# A nanobody against a putative transcriptional regulator

The target is a putative transcriptional regulator from Actinomycetes, possibly a single domain of it.

Target sequence: MHQRVNKLGPLEAVVMEHLWARNRPTAVRDVLDELAHDRGLAYTTVMTVMDNLHRKGLLQRKRVGRAYHYYPAQSRDEHTAVLMGEVLADTADRANALLHFVEQMPTEELDRLRAALDRRDLGRSQHE

Starting nanobody, numbered sequentially along the chain: EVQLVESGGGLVQAGGSLRLSCVASGIRIEYRSLAWYRQPPGNERDWVATIFGRRIRYADSVKGRFTVSRDNAKNTLYLQMNSLEPEDTATYYCWDGLDQIWGQGTLVTVSS

This is the structural model for those sequences.
Amino acid sequence: MHQRVNKLGPLEAVVMEHLWARNRPTAVRDVLDELAHDRGLAYTTVMTVMDNLHRKGLLQRKRVGRAYHYYPAQSRDEHTAVLMGEVLADTADRANALLHFVEQMPTEELDRLRAALDRRDLGRSQHE
Amino acid sequence: EVQLVESGGGLVQAGGSLRLSCVASGIRIEYRSLAWYRQPPGNERDWVATIFGRRIRYADSVKGRFTVSRDNAKNTLYLQMNSLEPEDTATYYCWDGLDQIWGQGTLVTVSS
């Protein structure tokens, strides 16, 4: 049994966090200028990391002018949900585990969650 | 170790249908984020569809024509492709979003 929920190397994680926050297609040079300058990284190192993330399927890319621009294949929330699913993979009663988690949520956040779930439940009731 | 094996590709006439399969091992697919991608000849990989839990999302280019489903007992992901067009010609890949594993791909050729 293991609790490995992050498959990214340290620099890969930093690049993914940056691109999620940027929320638009981004060239390697721009990632370097905004991130790697403070870390002493070479352009080719950032380029290699972004190309590896693309090969892994975590980034998509498109050509804009003479350069590729990269963007995440999944939103940050989608990625977080995937990781949460791995944490719960060995749980015998996922609903109960989640209830223990939500009991600790701030009231405002719990109210937003409850409203979102109600919208889904109402849609299902209309189908029956 | 996670492995994904696609099958079901082949040659089909425009307007026809195919069902692709992706058999998984080393994981249970029911709560995994799994996706179909395709790579047209000489082009980049394009996202096709993703299934995660009860949510399925499709690329605009395939909505209404392609359907994703799972058979948890067979640990298998499916892509039902209907009303195929020549532009759907590509190698189709299955992808596990947690482990970032690709299948080997299965070629679909749609002739006009």

All structures here are computer models, and every effect on binding is predicted from them rather than measured.

## The CDR loops, from the target's N-terminus to Gln74

The first variant, D99W in CDR3, is expected to enhance affinity. Binder Asp99 forms a salt bridge with target Lys7, whereas the tryptophan rests against target Val5. The pose shifts, bringing framework Tyr37 against target Gln60 and breaking the salt bridge from binder Arg55 to target Glu78. The gain may therefore owe as much to reseating as to the new nonpolar contact. This variant becomes the incumbent, the design on which further edits are made.

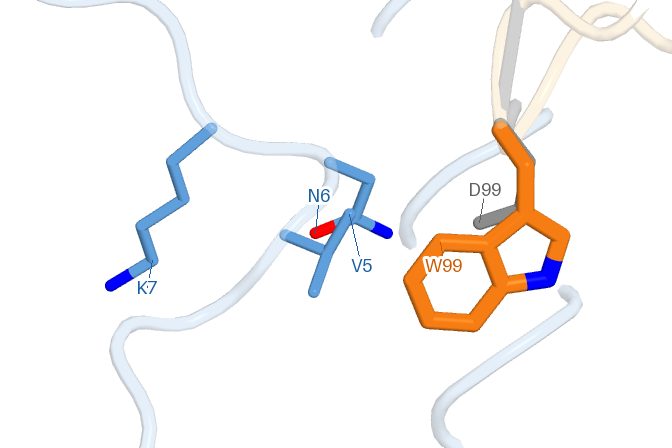
D99W beside target Val5, Asn6 and Lys7, with the old side chain in gray, the new one in orange and the target's residues in blue. These views use one predicted model apiece and draw its polar contacts as dashes; the description keeps to bonds found in a majority of the models.

Combining R55T in CDR2 with G97I in CDR3 gives a poorer predicted binder. In the incumbent, Arg55 only grazes target Ser125, while Gly97 lies lightly against target Gln74 and Val82. The variant cannot be placed reliably on the target, and the loss cannot be assigned to either edit. Neither is kept.

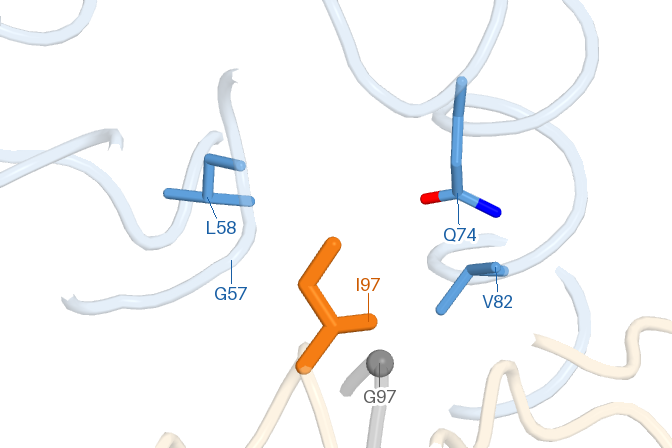
G97I with target Gly57, Leu58, Gln74 and Val82.

With S33A in CDR1, the modelled interaction gets much weaker, and no dependable pose emerges. Ser33 makes only slight contact with target Gln74 and Val82 in the incumbent, but it hydrogen-bonds to Gln74 in the starting design. Alanine lacks just the hydroxyl, which suggests that this group matters more than its light contact implies. Serine stays.

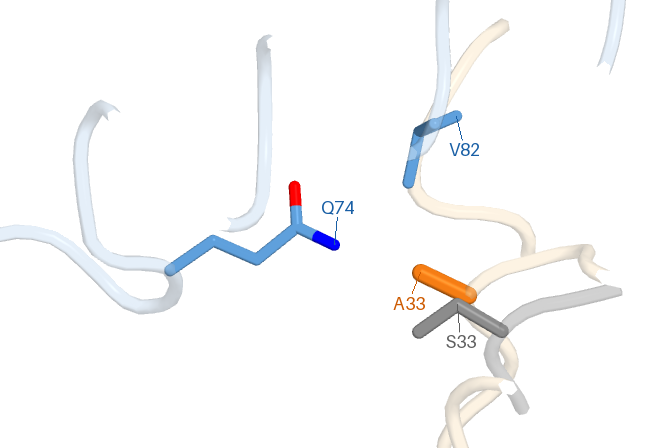
S33A next to target Gln74 and Val82.

## Aromatic side chains in CDR2 and CDR1

F52M is disfavored by the calculation. Binder Phe52 lies against Ala81 and Val82 on a target helix. Methionine keeps these contacts and also reaches target Glu78, while binder Leu98 loses touch with target Asn6. A flat, rigid ring may cover this small nonpolar patch better than a flexible chain does, so the incumbent retains phenylalanine.

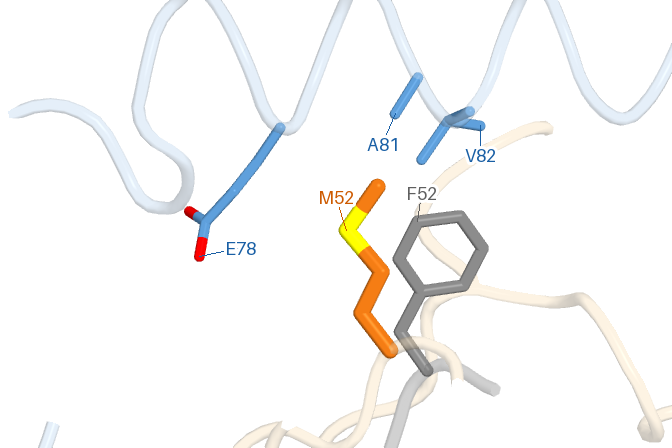
F52M against target Glu78, Ala81 and Val82.

Y31F leaves predicted affinity essentially unchanged. Binder Tyr31 leans on target Arg94, whereas phenylalanine sits against target Gly85, and the contact between binder Leu98 and target Asn6 again disappears. The tyrosine hydroxyl seems dispensable, but removing it offers no advantage and the edit is not adopted.

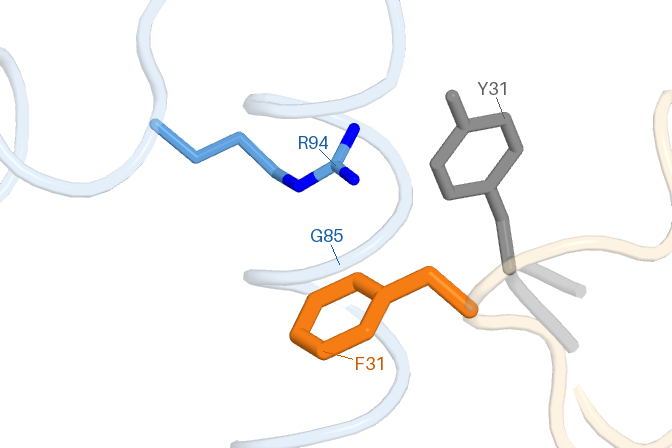
Y31F with target Gly85 and Arg94.

## The surface around target Val82

The G97N variant is expected to be a much weaker binder. The faint contacts of Gly97 with target Gln74 and Val82 give way to a model with no trustworthy pose. A short polar amide may be poorly accommodated beside the valine, or the loop may resent losing glycine's flexibility without compensation. The edit is dropped.

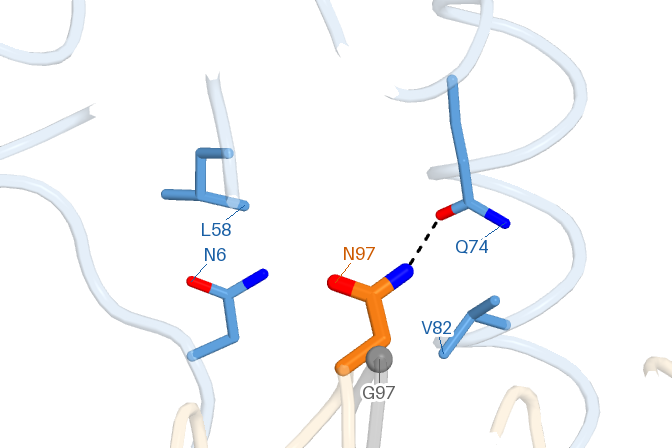
G97N among target Asn6, Leu58, Gln74 and Val82.

Together, I56L and G97W are expected to reduce affinity sharply. Binder Ile56, in CDR2, merely brushes Gln126 and His127 near the target's C-terminus, and Gly97 has little contact to lose. The bulky indole could be hard to fit, but the variant's placement is too uncertain to show this, and the edits are not separated. The incumbent stands.

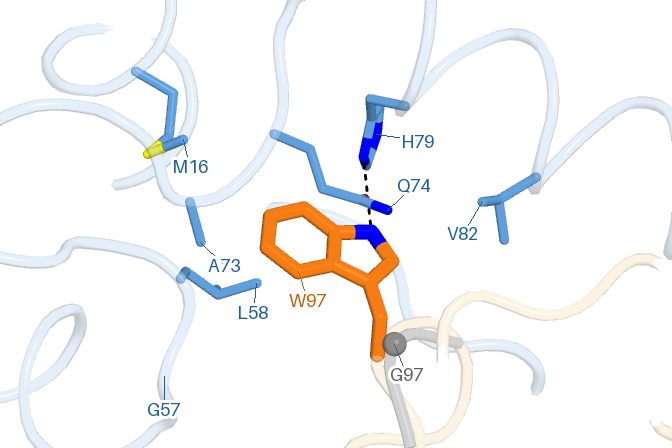
G97W with target Met16, Gly57, Leu58, Ala73, Gln74, His79 and Val82.

L98I makes a far poorer predicted binder. Leu98 in CDR3 nestles against target Asn6, Val82, Leu83 and Glu86, while its isomer yields no convincing complex. Isoleucine is similarly hydrophobic but branches next to the backbone, so shape is the likely problem. Leucine is retained.

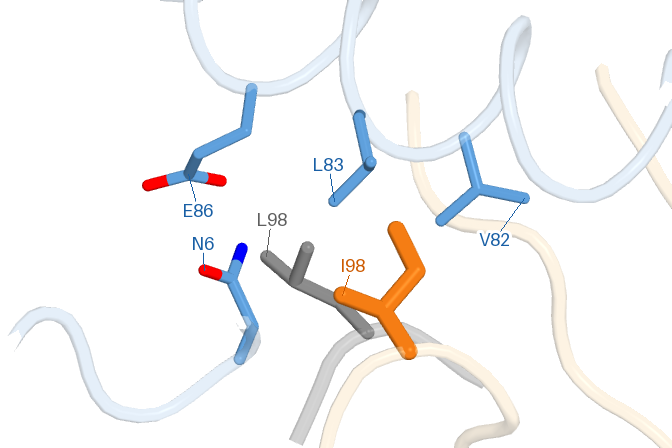
L98I, laid onto the earlier design's pose, with target Asn6, Val82, Leu83 and Glu86.

The calculation strongly disfavors S33G. Removing the binder's serine side chain from beside target Gln74 and Val82 leaves the pose unresolved, and the edit is discarded. Glycine may loosen CDR1, but since alanine also fares badly, the missing hydroxyl is the simpler shared explanation.

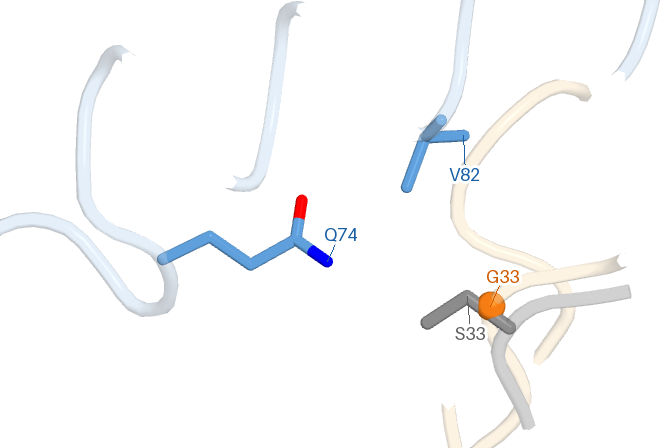
S33G beside target Gln74 and Val82.

## Binder positions 56 and 97

I56H weakens the modelled interaction. Isoleucine skims target Gln126 and His127, while histidine finds no consistent partner. The main changes lie in the framework: Trp47 replaces Tyr37 against target Gln60, Glu44 no longer rests on target Arg61, and Arg45 loses a hydrogen bond to the backbone of target His54. The effect thus appears indirect, and histidine is not kept.

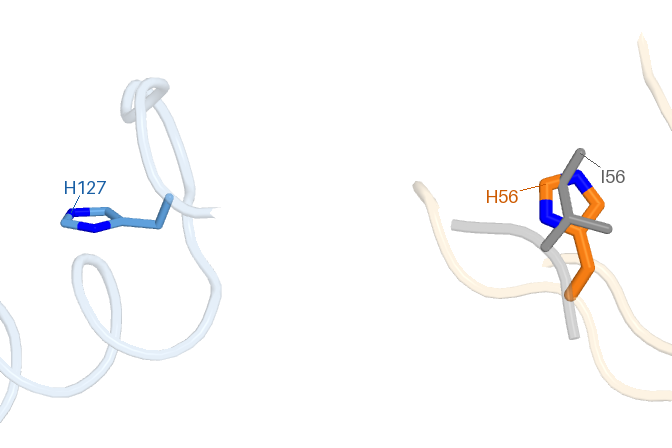
I56H near target His127.

The pairing of I56L with G97Y is expected to enhance affinity greatly. Leu56 has no lasting contact with the target. Tyr97, in place of a glycine that hardly reaches the surface, settles among target Val5, Leu58, Ala73, Gln74, His79 and Val82 and hydrogen-bonds to His79. The pose shifts as well. Framework Tyr37 now hydrogen-bonds to the backbone of target Gly57, and binder Asp46 meets target Arg61, while binder Glu44 gives up its hydrogen bond to target Tyr68.

This variant differs from the I56L and G97W variant only at position 97, so tyrosine is clearly preferred to tryptophan in the calculation. Its ring plausibly fits a largely nonpolar pocket while its hydroxyl finds a polar partner. What I56L contributes by itself is unknown. Both edits pass into the new incumbent.

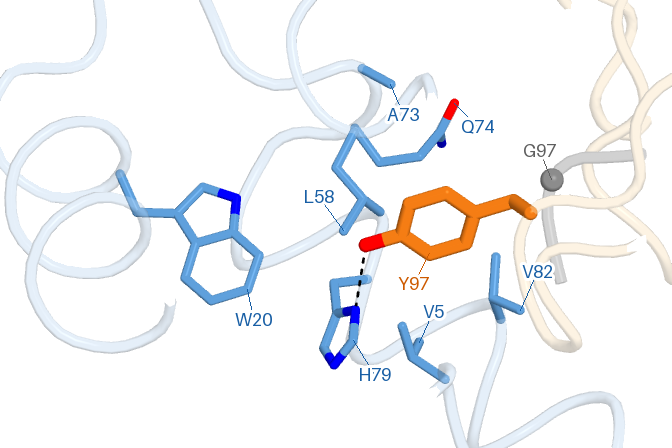
G97Y among target Val5, Trp20, Leu58, Ala73, Gln74, His79 and Val82.

With Y97H, the nanobody is expected to be a much weaker binder. Histidine still touches target Gln74, His79 and Val82 and still hydrogen-bonds to His79, but it no longer reaches Val5, Leu58 or Ala73. Hydrogen bonds from binder Ser33 to target Gln74 and from binder Tyr37 to target Gln60 also disappear, although binder Glu44 regains its bond to target Tyr68. Bonding to His79 is apparently insufficient without tyrosine's nonpolar coverage, and Tyr97 remains.

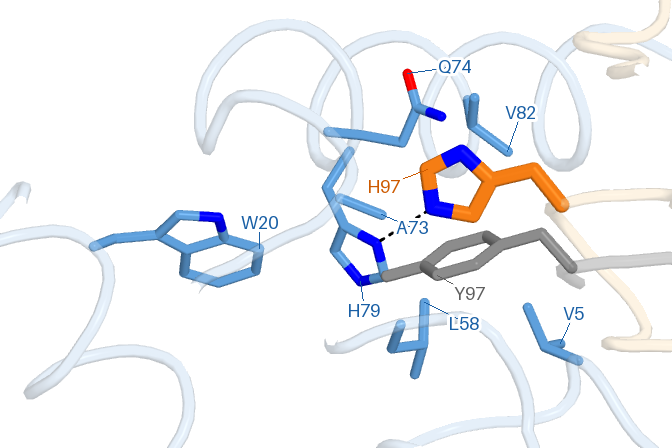
Y97H with target Val5, Trp20, Leu58, Ala73, Gln74, His79 and Val82.

## CDR1 and the target residues from Gln74 to Arg94

A variant carrying R28K and S33P is heavily disfavored by the calculation. Binder Arg28 has only a glancing contact with target Ala89, whereas Ser33 hydrogen-bonds to target Gln74. Proline cannot supply that hydroxyl and also constrains the backbone. This fits the other results at position 33, but with two edits and no credible pose, the cause remains open. Both are set aside.

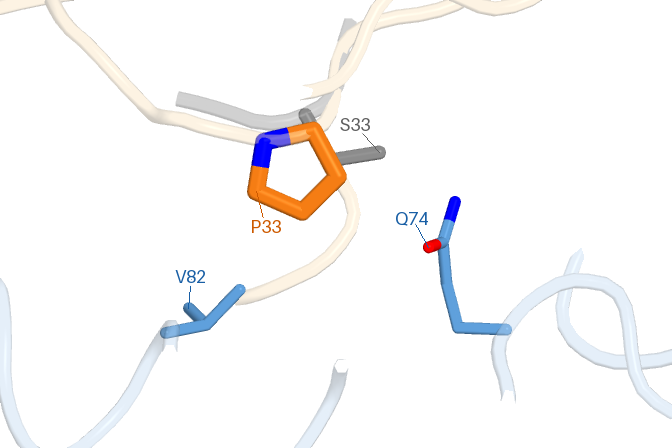
S33P next to target Gln74 and Val82.

Y31M produces a better predicted binder. In the incumbent, Tyr31 both leans on and hydrogen-bonds to target Arg94. Methionine gives up the hydrogen bond but spans target Gly85 and Arg94, and neighboring binder Glu30 gains a salt bridge to Arg94. Since phenylalanine made little difference earlier, the benefit may come from a slender, flexible chain that leaves room for this charge pair. Met31 joins the incumbent.

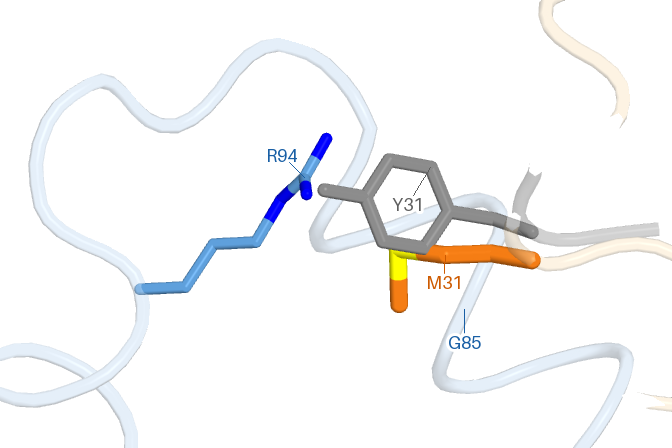
Y31M against target Gly85 and Arg94.

After R32G, the modelled interaction is far weaker and the binder has no well-defined placement. Arg32 only just reaches target Glu86 in the incumbent, too slight a contact to explain the loss. It does form a salt bridge with Glu86 in the starting design, so its charge may still help, or its side chain may support the loop. Arginine is kept.

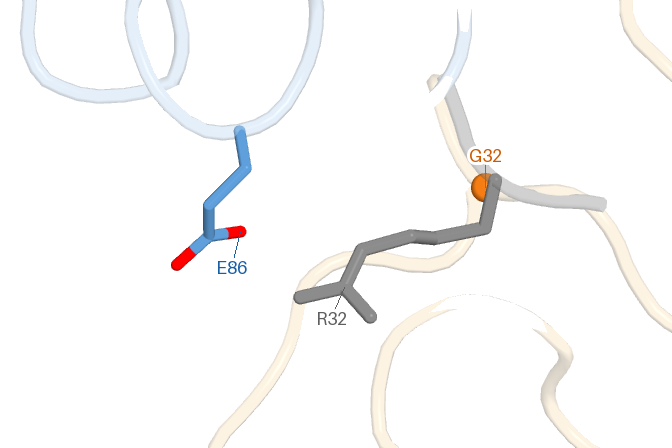
R32G, laid onto the earlier design's pose, with target Glu86.

R32I together with Y97V is expected to reduce affinity substantially. The pair removes the positive charge near target Glu86 and the ring that contacts target Leu58, Ala73, Gln74, His79 and Val82. Valine is short and cannot reproduce the hydrogen bond to His79. No reliable pose results, and because both positions have proved sensitive, either edit could be responsible. Neither is carried forward.

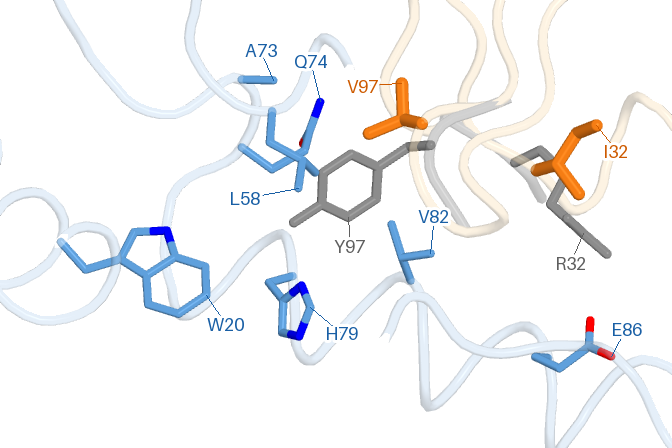
Y97V and R32I, laid onto the earlier design's pose, with target Trp20, Leu58, Ala73, Gln74, His79, Val82 and Glu86.

## CDR3 beside the target's N-terminus

W99S is about neutral in the calculation. Binder Trp99 now lies against target His2 and Arg4, whereas serine only grazes target Gln3. Elsewhere, binder Asp46 gains a hydrogen bond to target His54, and binder Trp95 loses one to the backbone of target Lys56. A large ring therefore seems unnecessary in this pose, and the earlier gain from D99W may partly reflect removal of the aspartate. The incumbent keeps tryptophan.

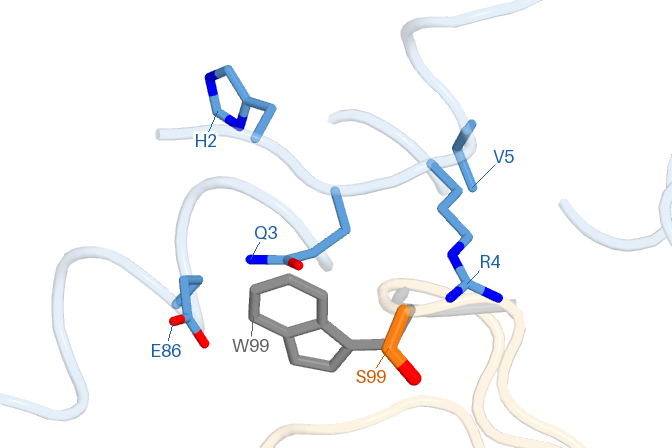
W99S with target His2, Gln3, Arg4, Val5 and Glu86.

## What the target wants from a binder

The best design overall carries Y31M, I56L, G97Y and D99W. It is a far better predicted binder than the starting nanobody, and its interface is modelled with confidence.

Final sequence: EVQLVESGGGLVQAGGSLRLSCVASGIRIEMRSLAWYRQPPGNERDWVATIFGRRLRYADSVKGRFTVSRDNAKNTLYLQMNSLEPEDTATYYCWDYLWQIWGQGTLVTVSS

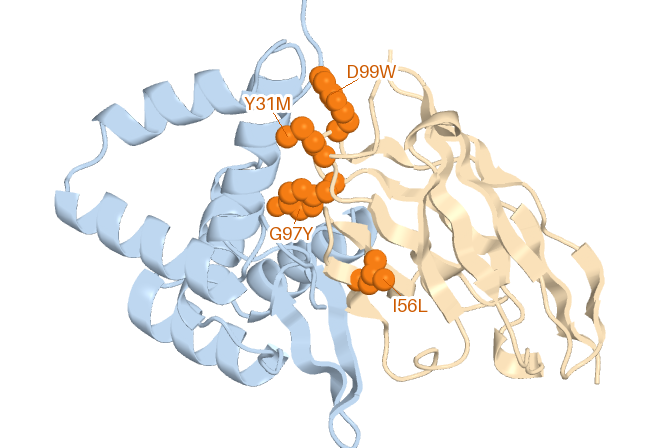
The whole final complex, with the target in pale blue, the binder in pale orange and the side chains that differ from the start as orange spheres.

The predictions favor a core built on the target surface formed by Leu58, Ala73, Gln74, His79 and Val82. Binder position 97 suits tyrosine, which combines broad nonpolar contact with a hydrogen bond to His79. Around it, the preferred binder residues are leucine at 98 against target Val82 and Glu86, phenylalanine at 52 over target Ala81 and Val82, and serine at 33 bonding to target Gln74.

At the rim, the calculation favors methionine at binder position 31, with Glu30 paired to target Arg94, and arginine at 32 near target Glu86. Position 99 accepts tryptophan or serine about equally. The final model also has binder Trp95, Tyr37 and Trp102 along target Lys56 to Gln60, and salt bridges from binder Glu44 and Asp46 to target Arg61 and from binder Arg55 to target Glu78, though no variant isolates their value.

The predictions argue against removing the hydroxyl at binder position 33, stripping the side chain from 32, branching next to the backbone at 98, methionine at 52 and histidine at 56. At 97, neither bulk nor hydrogen bonding alone appears sufficient: tryptophan, histidine and asparagine are all disfavored, as are the paired edits that include isoleucine or valine.